The surface this antibody covered was a patch of strands and adjoining loops, where isoleucines lay among charged and aromatic side chains. It belonged to our target, a bacterial mannose-6-phosphate isomerase type II C-terminal domain-containing protein. Every structure and binding effect here came from computation, with nothing measured.

The target sequence: MIVNPNSRLSWQFHNRRKEIWRVYKNSVGIIRSMDNNQNEMEILNEGDIIKFQTEERHRLVGLSDIGVVAEIWIHTDFNNPSDEQDIVRLQDDYSRN

The starting antibody Fv: VH: EVQLVESGGGLVQPGGSLRLSCAASGFTLLYYAMHWVRQAPGKGLEWVASIIVFLIFTSYADSVKGRFTISADTSKNTAYLQMNSLRAEDTAVYYCARSYDLSFAYWGQGTLVTVSS VL: DIQMTQSPSSLSASVGDRVTITCRASQSIGNDLAWYQQKPGKAPKLLIYSGSKLASGVPSRFSGSRSGTDFTLTISSLQPEDFATYYCQQDYTFKYTFGQGTKVEIK

Predicted structure:
């Protein structure tokens, strides 16, 4: 994942996966909550690693530099692995429809 | 079927080195967290090290940091634990494990490491 | 580091008894706790993950619950095959820690 300065990705969660994120380049912000309320932003520095639970709302936030984050999916339903349709977007800055 | 088979245990003198292997089958290890857990005779479980190959991520217990190195060879679907500067307190059965839903769901049968004069 | 404190360290029970084992985390870990069973000479076996979810193939007499930082493993009716040592383990951080174990013995 790449996030530009002063930009942010979707406020979203997943029902059939957990995620592990590692910051590869520069620093990024994250917002996380078990409910739909967006909490105060946390700062992650290069090399930091975190995990998100199923149904945990999360958002990647760009800071002063381009942020680069790698992610892996931890599927939680063996018979119905997570996919692109397991994204529940609650808010998206780029959605204009 | 997910299987993990440890090998490379044995008797080694203090200050010596040993490399453990964990041969995995039934999955490709690139995207899974892999772990080493040890158990000294008559004692409880102690986490030793973890690797997530895709994230280029490793973590170590303080008791082994700087002496042990976890690695993996994805072409052989095998994880390794390089143990250097071994001490008597490193004597244990060493298990490898793979996560499911972040918990250690799959375990090998273990390999015994004895560090003794 | 997150310390996991199990209690009791051992207990004696009879077949059919209700057995309760507790595990306390030294800080908030949400539901990021697992329970394992280990019999002598065998690898540990996952029983409960995410605090309360039953692992595949585990009998329904096993259950897990949480109150704050206190986690409980319950065996509703102890069976002969349940005499073993039980460990809790936090997976909240990438520096995993186990409780010291609870040995369940025949009375």

I'll mark the antibody's heavy and light chain residues HC and LC, numbered sequentially along each chain; unmarked residues are the target's. The best design at any point was the reference, initially the starting antibody, and each mutant was built on it and compared with it.

## Mutant 1

According to the prediction, HC L55->W, HC I56->W and LC D91->N together made the antibody far worse at holding the target. HC L55 had nestled against I20, A70, E71 and I72. It and HC I56 had made backbone hydrogen bonds to R22, as LC D91 had to K51. The mutant could not be placed reliably, so crowding by adjacent tryptophans was only a guess. We kept the reference.

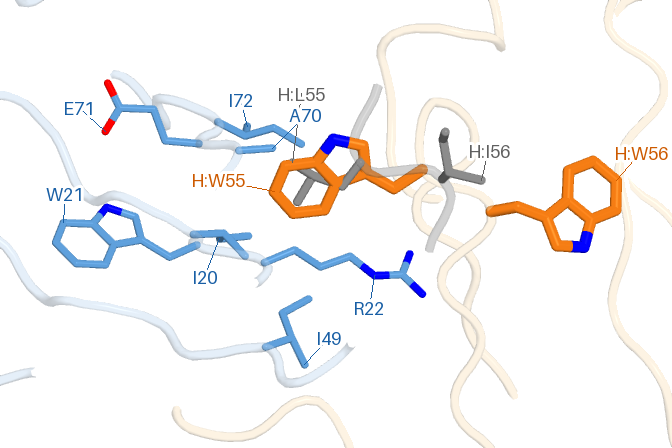
HC L55->W and HC I56->W near I20, R22 and I72, with old side chains gray, new ones orange and target residues blue. Here and below, any dashes link polar atoms that lie close in one sampled model; some don't hold up in repeat predictions, and the text doesn't count them.

## Mutant 2

Predicted affinity for the LC D91->E mutant stayed about the same. The longer acid preserved the backbone hydrogen bond to K51, although HC F57 lost its contact with R22. The aspartate remained.

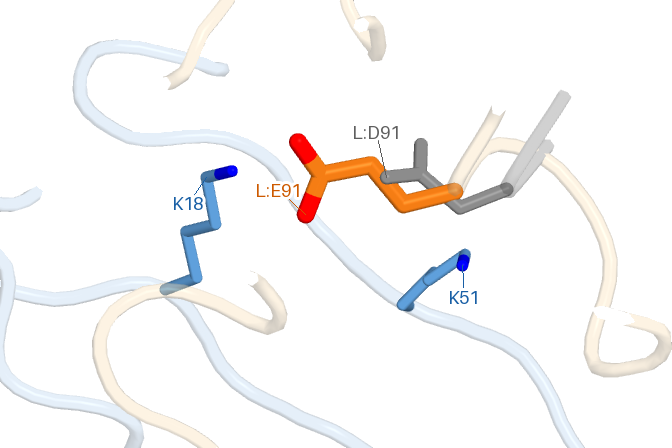
LC D91->E with K18 and K51.

## Mutant 3

Given HC Y100->F, the model expected improved binding. In CDR-H3, the tyrosine had hydrogen-bonded to the backbone of T76. Phenylalanine instead lay against H75, T76, D77 and F78, while HC L55 gained packing with R22. Losing the hydroxyl may have let the ring settle along this stretch. This became the reference.

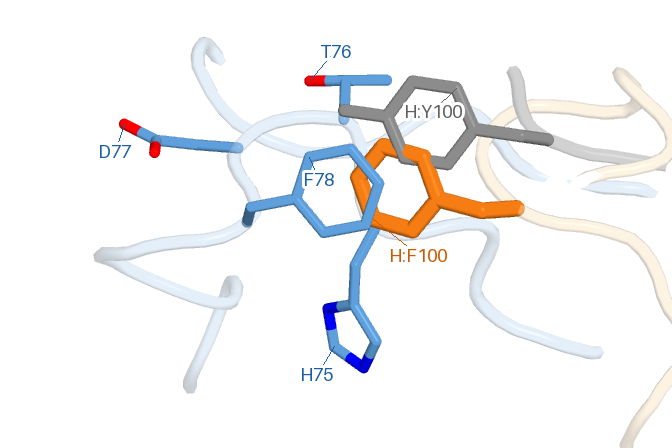
HC Y100->F beside H75, T76, D77 and F78.

## Mutant 4

The computed call for HC A33->V was a gain in binding. This CDR-H1 alanine had made no lasting contact, whereas valine grazed I72 and I74. HC I52 also reached I20, though LC F94 lost contact with K51. A little more hydrocarbon probably filled space beside the isoleucines, and we carried it forward.

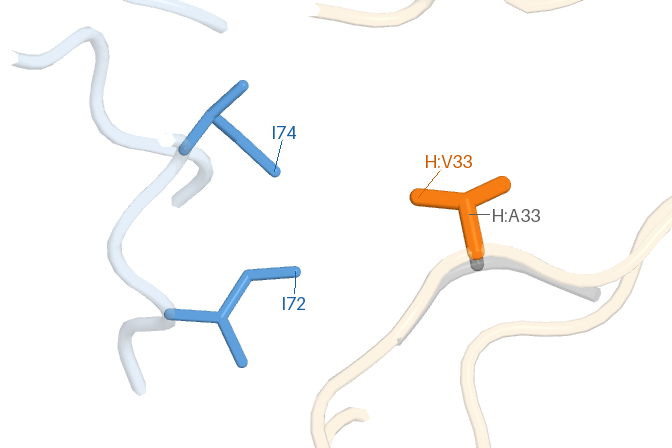
HC A33->V near I72 and I74.

## Mutant 5

Adding LC Y96->Q was predicted to weaken binding. Neither side chain consistently touched the target, and HC D101 even gained a backbone hydrogen bond with H75. The contacts did not explain the loss, and the tyrosine stayed.

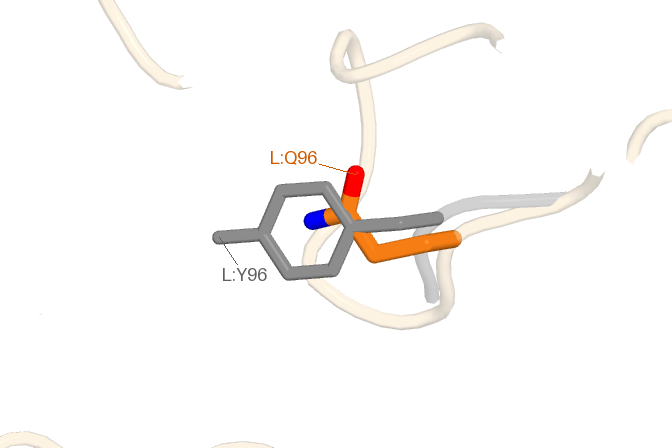
LC Y96->Q, with no target residue close enough to draw.

## Mutant 6

What LC D32->T, LC S50->G and LC T93->I produced in the model was much weaker binding. LC D32, in CDR-L1, had formed a salt bridge with K18 and a hydrogen bond to Q53; threonine only brushed them. Glycine lost the serine's faint contact with K18, and LC position 93 stayed marginal to K51. Elsewhere, LC D91 picked up a salt bridge to K18, and LC F94 replaced HC L102 against K51. Removing the acid was a plausible cause, though not isolated. We kept none of these changes.

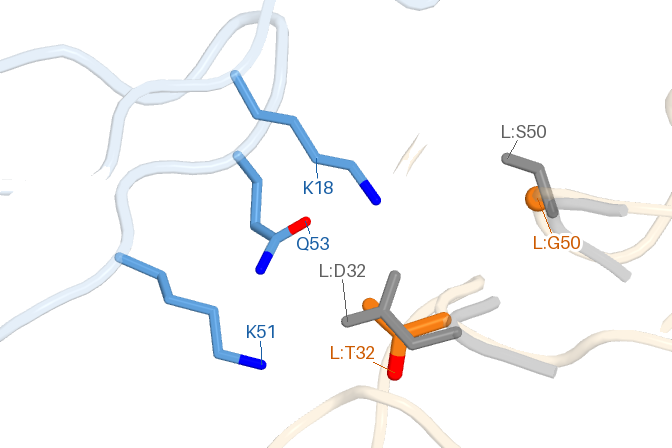
LC D32->T and LC S50->G with K18, K51 and Q53.

## Mutant 7

With HC Y31->R, HC F54->Y and LC G30->L, the antibody was predicted to hold the target better. The arginine rested against I72, which the old tyrosine had only skimmed, and the leucine reached Q53, where glycine had offered nothing. HC position 54 kept its I72 contact and its backbone hydrogen bond to Y24. Extra packing may have helped, but no single change could be credited. All three entered the reference.

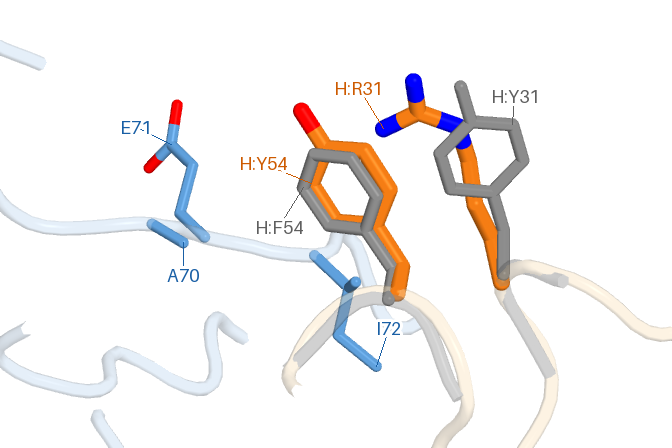
HC F54->Y and HC Y31->R near A70, E71 and I72.

## Mutant 8

Predicted affinity for the mutant carrying HC F100->H and LC D32->L fell sharply. Of the stretch from H75 to F78, the smaller, more polar histidine held only F78. Leucine touched Q53 but gave up the aspartate's hydrogen bond there and its salt bridges, which by then reached both K18 and K51. Neighboring contacts shifted too, with LC L30 leaving Q53. Either change could have been costly, and the reference stood.

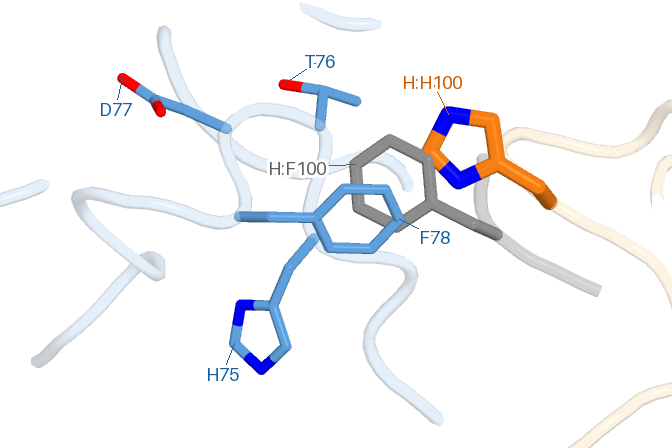
HC F100->H beside H75, T76, D77 and F78.

## Mutant 9

Given HC Y32->E and HC I56->R, the model expected better binding. HC position 32 did not engage the target before or after. In CDR-H2, arginine retained the backbone hydrogen bond to R22, a bond that needs no particular side chain, while HC R31 lost its packing with I72. Nothing in these contacts accounted for the gain, but the pair went forward.

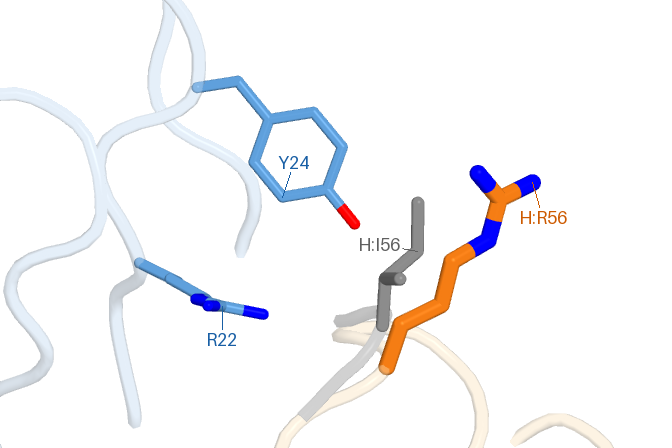
HC I56->R with R22 and Y24.

## Mutant 10

The predicted verdict on HC F57->E was a large loss of binding. The CDR-H2 phenylalanine had lain against R22 and I49. Glutamate still touched I49 and formed a salt bridge with R22, which looked attractive. Yet an exposed ion pair must compete with water, and it apparently could not replace a broad aromatic face. Phenylalanine stayed.

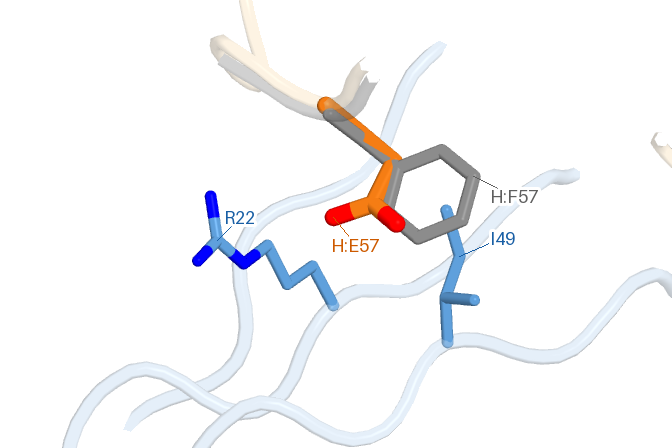
HC F57->E with R22 and I49.

## Mutant 11

Adding HC V53->P and LC G51->A made little difference to predicted binding. Neither position held on to the target in either form, though HC Y54 regained a backbone hydrogen bond to Y24. The reference was unchanged.

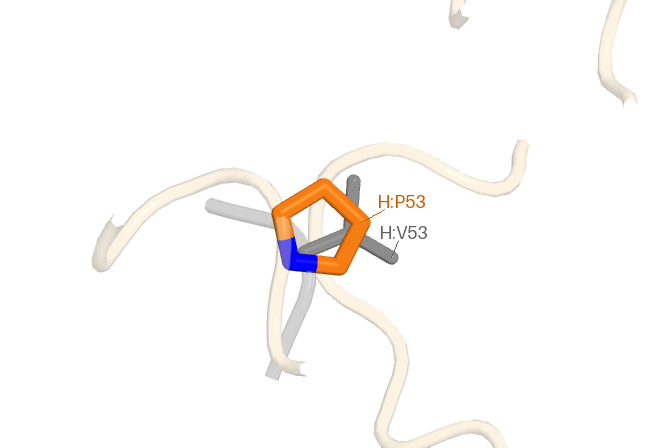
HC V53->P, with no target residue near enough to show.

## Mutant 12

What LC D91->N produced on its own was essentially unaltered binding in the model. The backbone hydrogen bond to K51 survived, as it had with glutamate, so the charge here seemed dispensable. This also pointed toward the tryptophans as the trouble in mutant 1, although the reference had changed since. We retained aspartate.

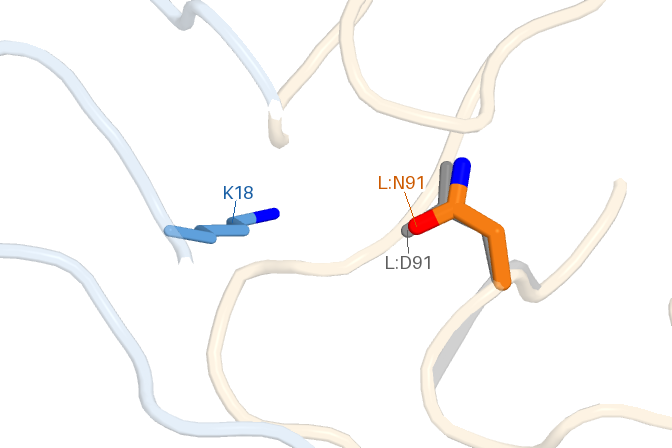
LC D91->N near K18.

## Mutant 13

According to the prediction, HC F100->Q with LC F94->L left the antibody far worse at holding the target. Leucine preserved the CDR-L3 contacts with I20 and I49. Glutamine, like histidine earlier, kept only F78, and new contacts with F78 from HC D101 and LC Y49 evidently did not compensate. I suspected the missing HC ring, without being able to separate the changes. Both were dropped.

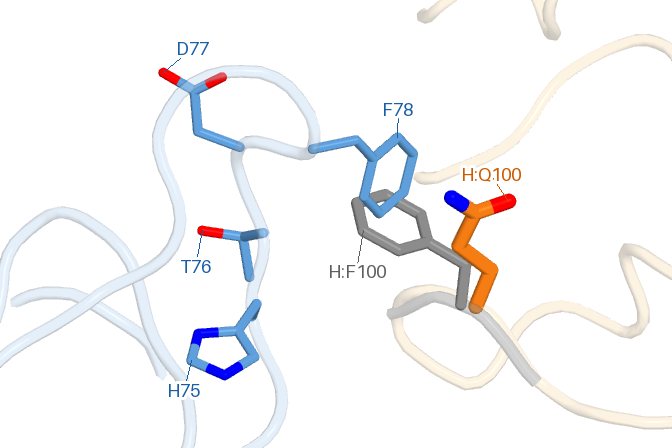
HC F100->Q beside H75, T76, D77 and F78.

## Mutant 14

Predicted affinity for the HC L102->I mutant went down steeply. This CDR-H3 leucine had sat against K51 and I74. Isoleucine kept I74 but exchanged K51 for K18, and LC D32 lost its salt bridge to K51. The two side chains are isomers, so shape was the likely issue: leucine may have held the lysine's hydrocarbon stem where its charged tip could meet the acid. Leucine remained.

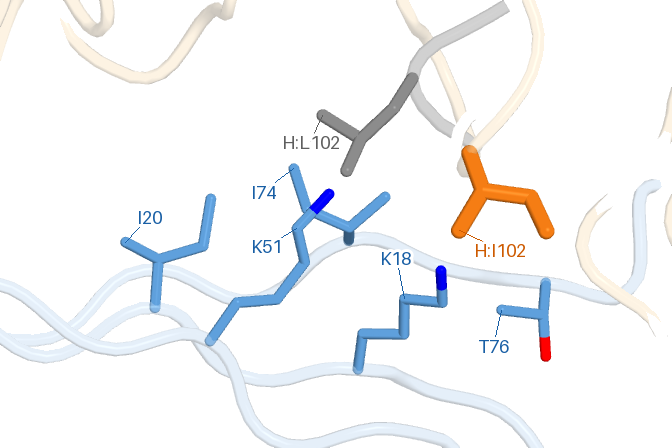
HC L102->I among K18, I20, K51, I74 and T76.

## Mutant 15

Given HC F100->G, LC Y49->V and LC K53->E, the model expected greatly diminished binding. Glycine removed the ring covering H75 through F78, and both light chain residues, including the framework tyrosine, had lightly touched T76. All three changes thus fell around one target loop, but no dependable structure emerged to show new contacts. We kept the reference.

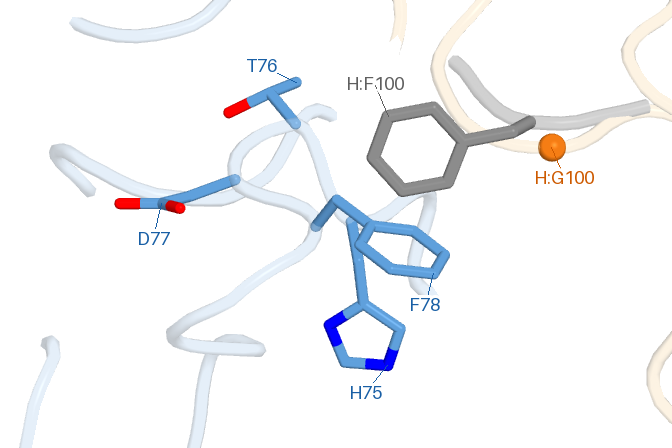
HC F100->G laid onto the earlier design's pose, with H75, T76, D77 and F78.

## Mutant 16

The computed call for HC F57->I was a heavy loss of binding. Isoleucine still touched R22 and I49, but HC L55 lost its packing with R22, and both HC L102 and LC D91 let go of K51. Taken with the glutamate result, this suggested that the flat ring helped seat the wider interface, and that hydrophobicity alone was insufficient. The change was discarded.

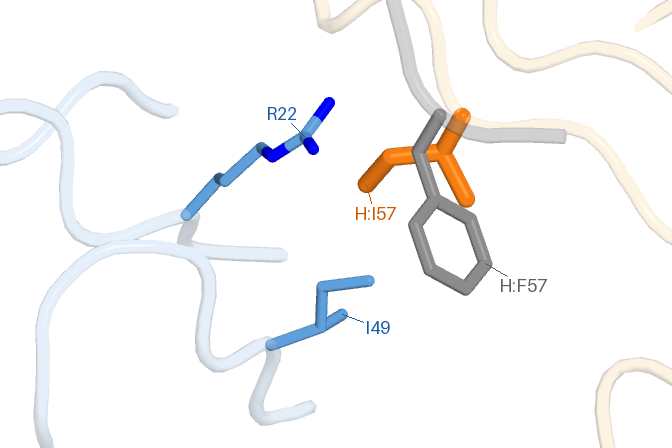
HC F57->I with R22 and I49.

## Mutant 17

Adding HC F57->L, LC Y92->M and LC F94->Y was predicted to make binding much weaker. Previously, HC F57 had covered R22 and I49, LC F94 had covered I20 and I49, and LC Y92 had made a backbone hydrogen bond to K51. The mutant's placement was too uncertain to read. Losing the HC F57 ring again fitted the pattern, though the other changes may have contributed. The reference stood.

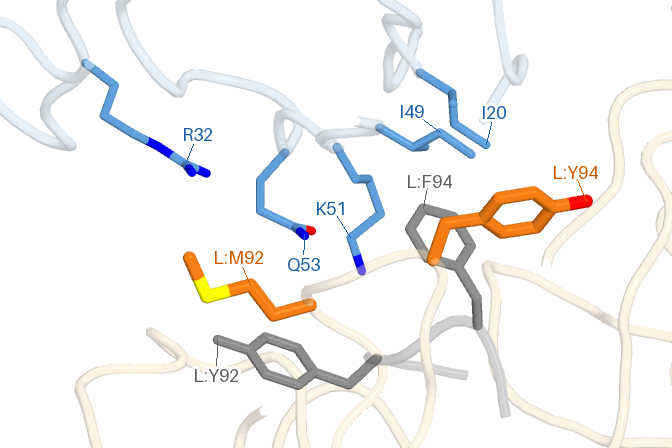
LC F94->Y and LC Y92->M near I20, R32, I49, K51 and Q53.

## What the target asked for

The best design was mutant 9, carrying HC Y31->R, HC Y32->E, HC A33->V, HC F54->Y, HC I56->R, HC Y100->F and LC G30->L. It had a confidently modelled interface and was predicted to bind far better than the starting antibody.

Its sequences: VH: EVQLVESGGGLVQPGGSLRLSCAASGFTLLREVMHWVRQAPGKGLEWVASIIVYLRFTSYADSVKGRFTISADTSKNTAYLQMNSLRAEDTAVYYCARSFDLSFAYWGQGTLVTVSS VL: DIQMTQSPSSLSASVGDRVTITCRASQSILNDLAWYQQKPGKAPKLLIYSGSKLASGVPSRFSGSRSGTDFTLTISSLQPEDFATYYCQQDYTFKYTFGQGTKVEIK

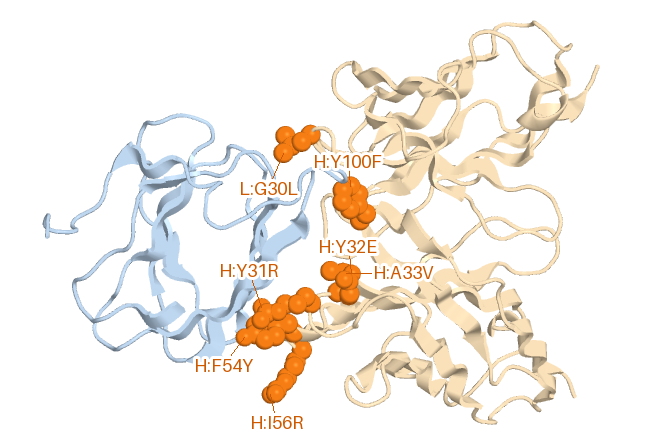
The whole final complex, with the target pale blue, the antibody pale orange and side chains differing from the start as orange spheres.

The predictions favored well-fitted hydrophobic side chains, most clearly phenylalanine at HC 100 along H75 to F78, phenylalanine at HC 57 against R22 and I49, leucine at HC 102 against K51 and I74, and valine at HC 33 near I72 and I74. HC I52, HC Y54, HC L55 and LC F94 completed the cover over the target's isoleucines.

On the polar side, they favored an acid at LC 32 facing K18 and K51, although it was only ever replaced alongside other changes. HC D101 also paired with K18. Backbone hydrogen bonds ran from HC 55 and HC 56 to R22, and from LC 91 and LC 92 to K51, with LC 91 accepting either acid or asparagine.

The predictions argued against paired tryptophans at HC 55 and HC 56, glutamine at LC 96, and isoleucine for leucine at HC 102. They also disfavored every mutant that gave up the phenylalanine at HC 57 or HC 100, even when a new salt bridge came in exchange.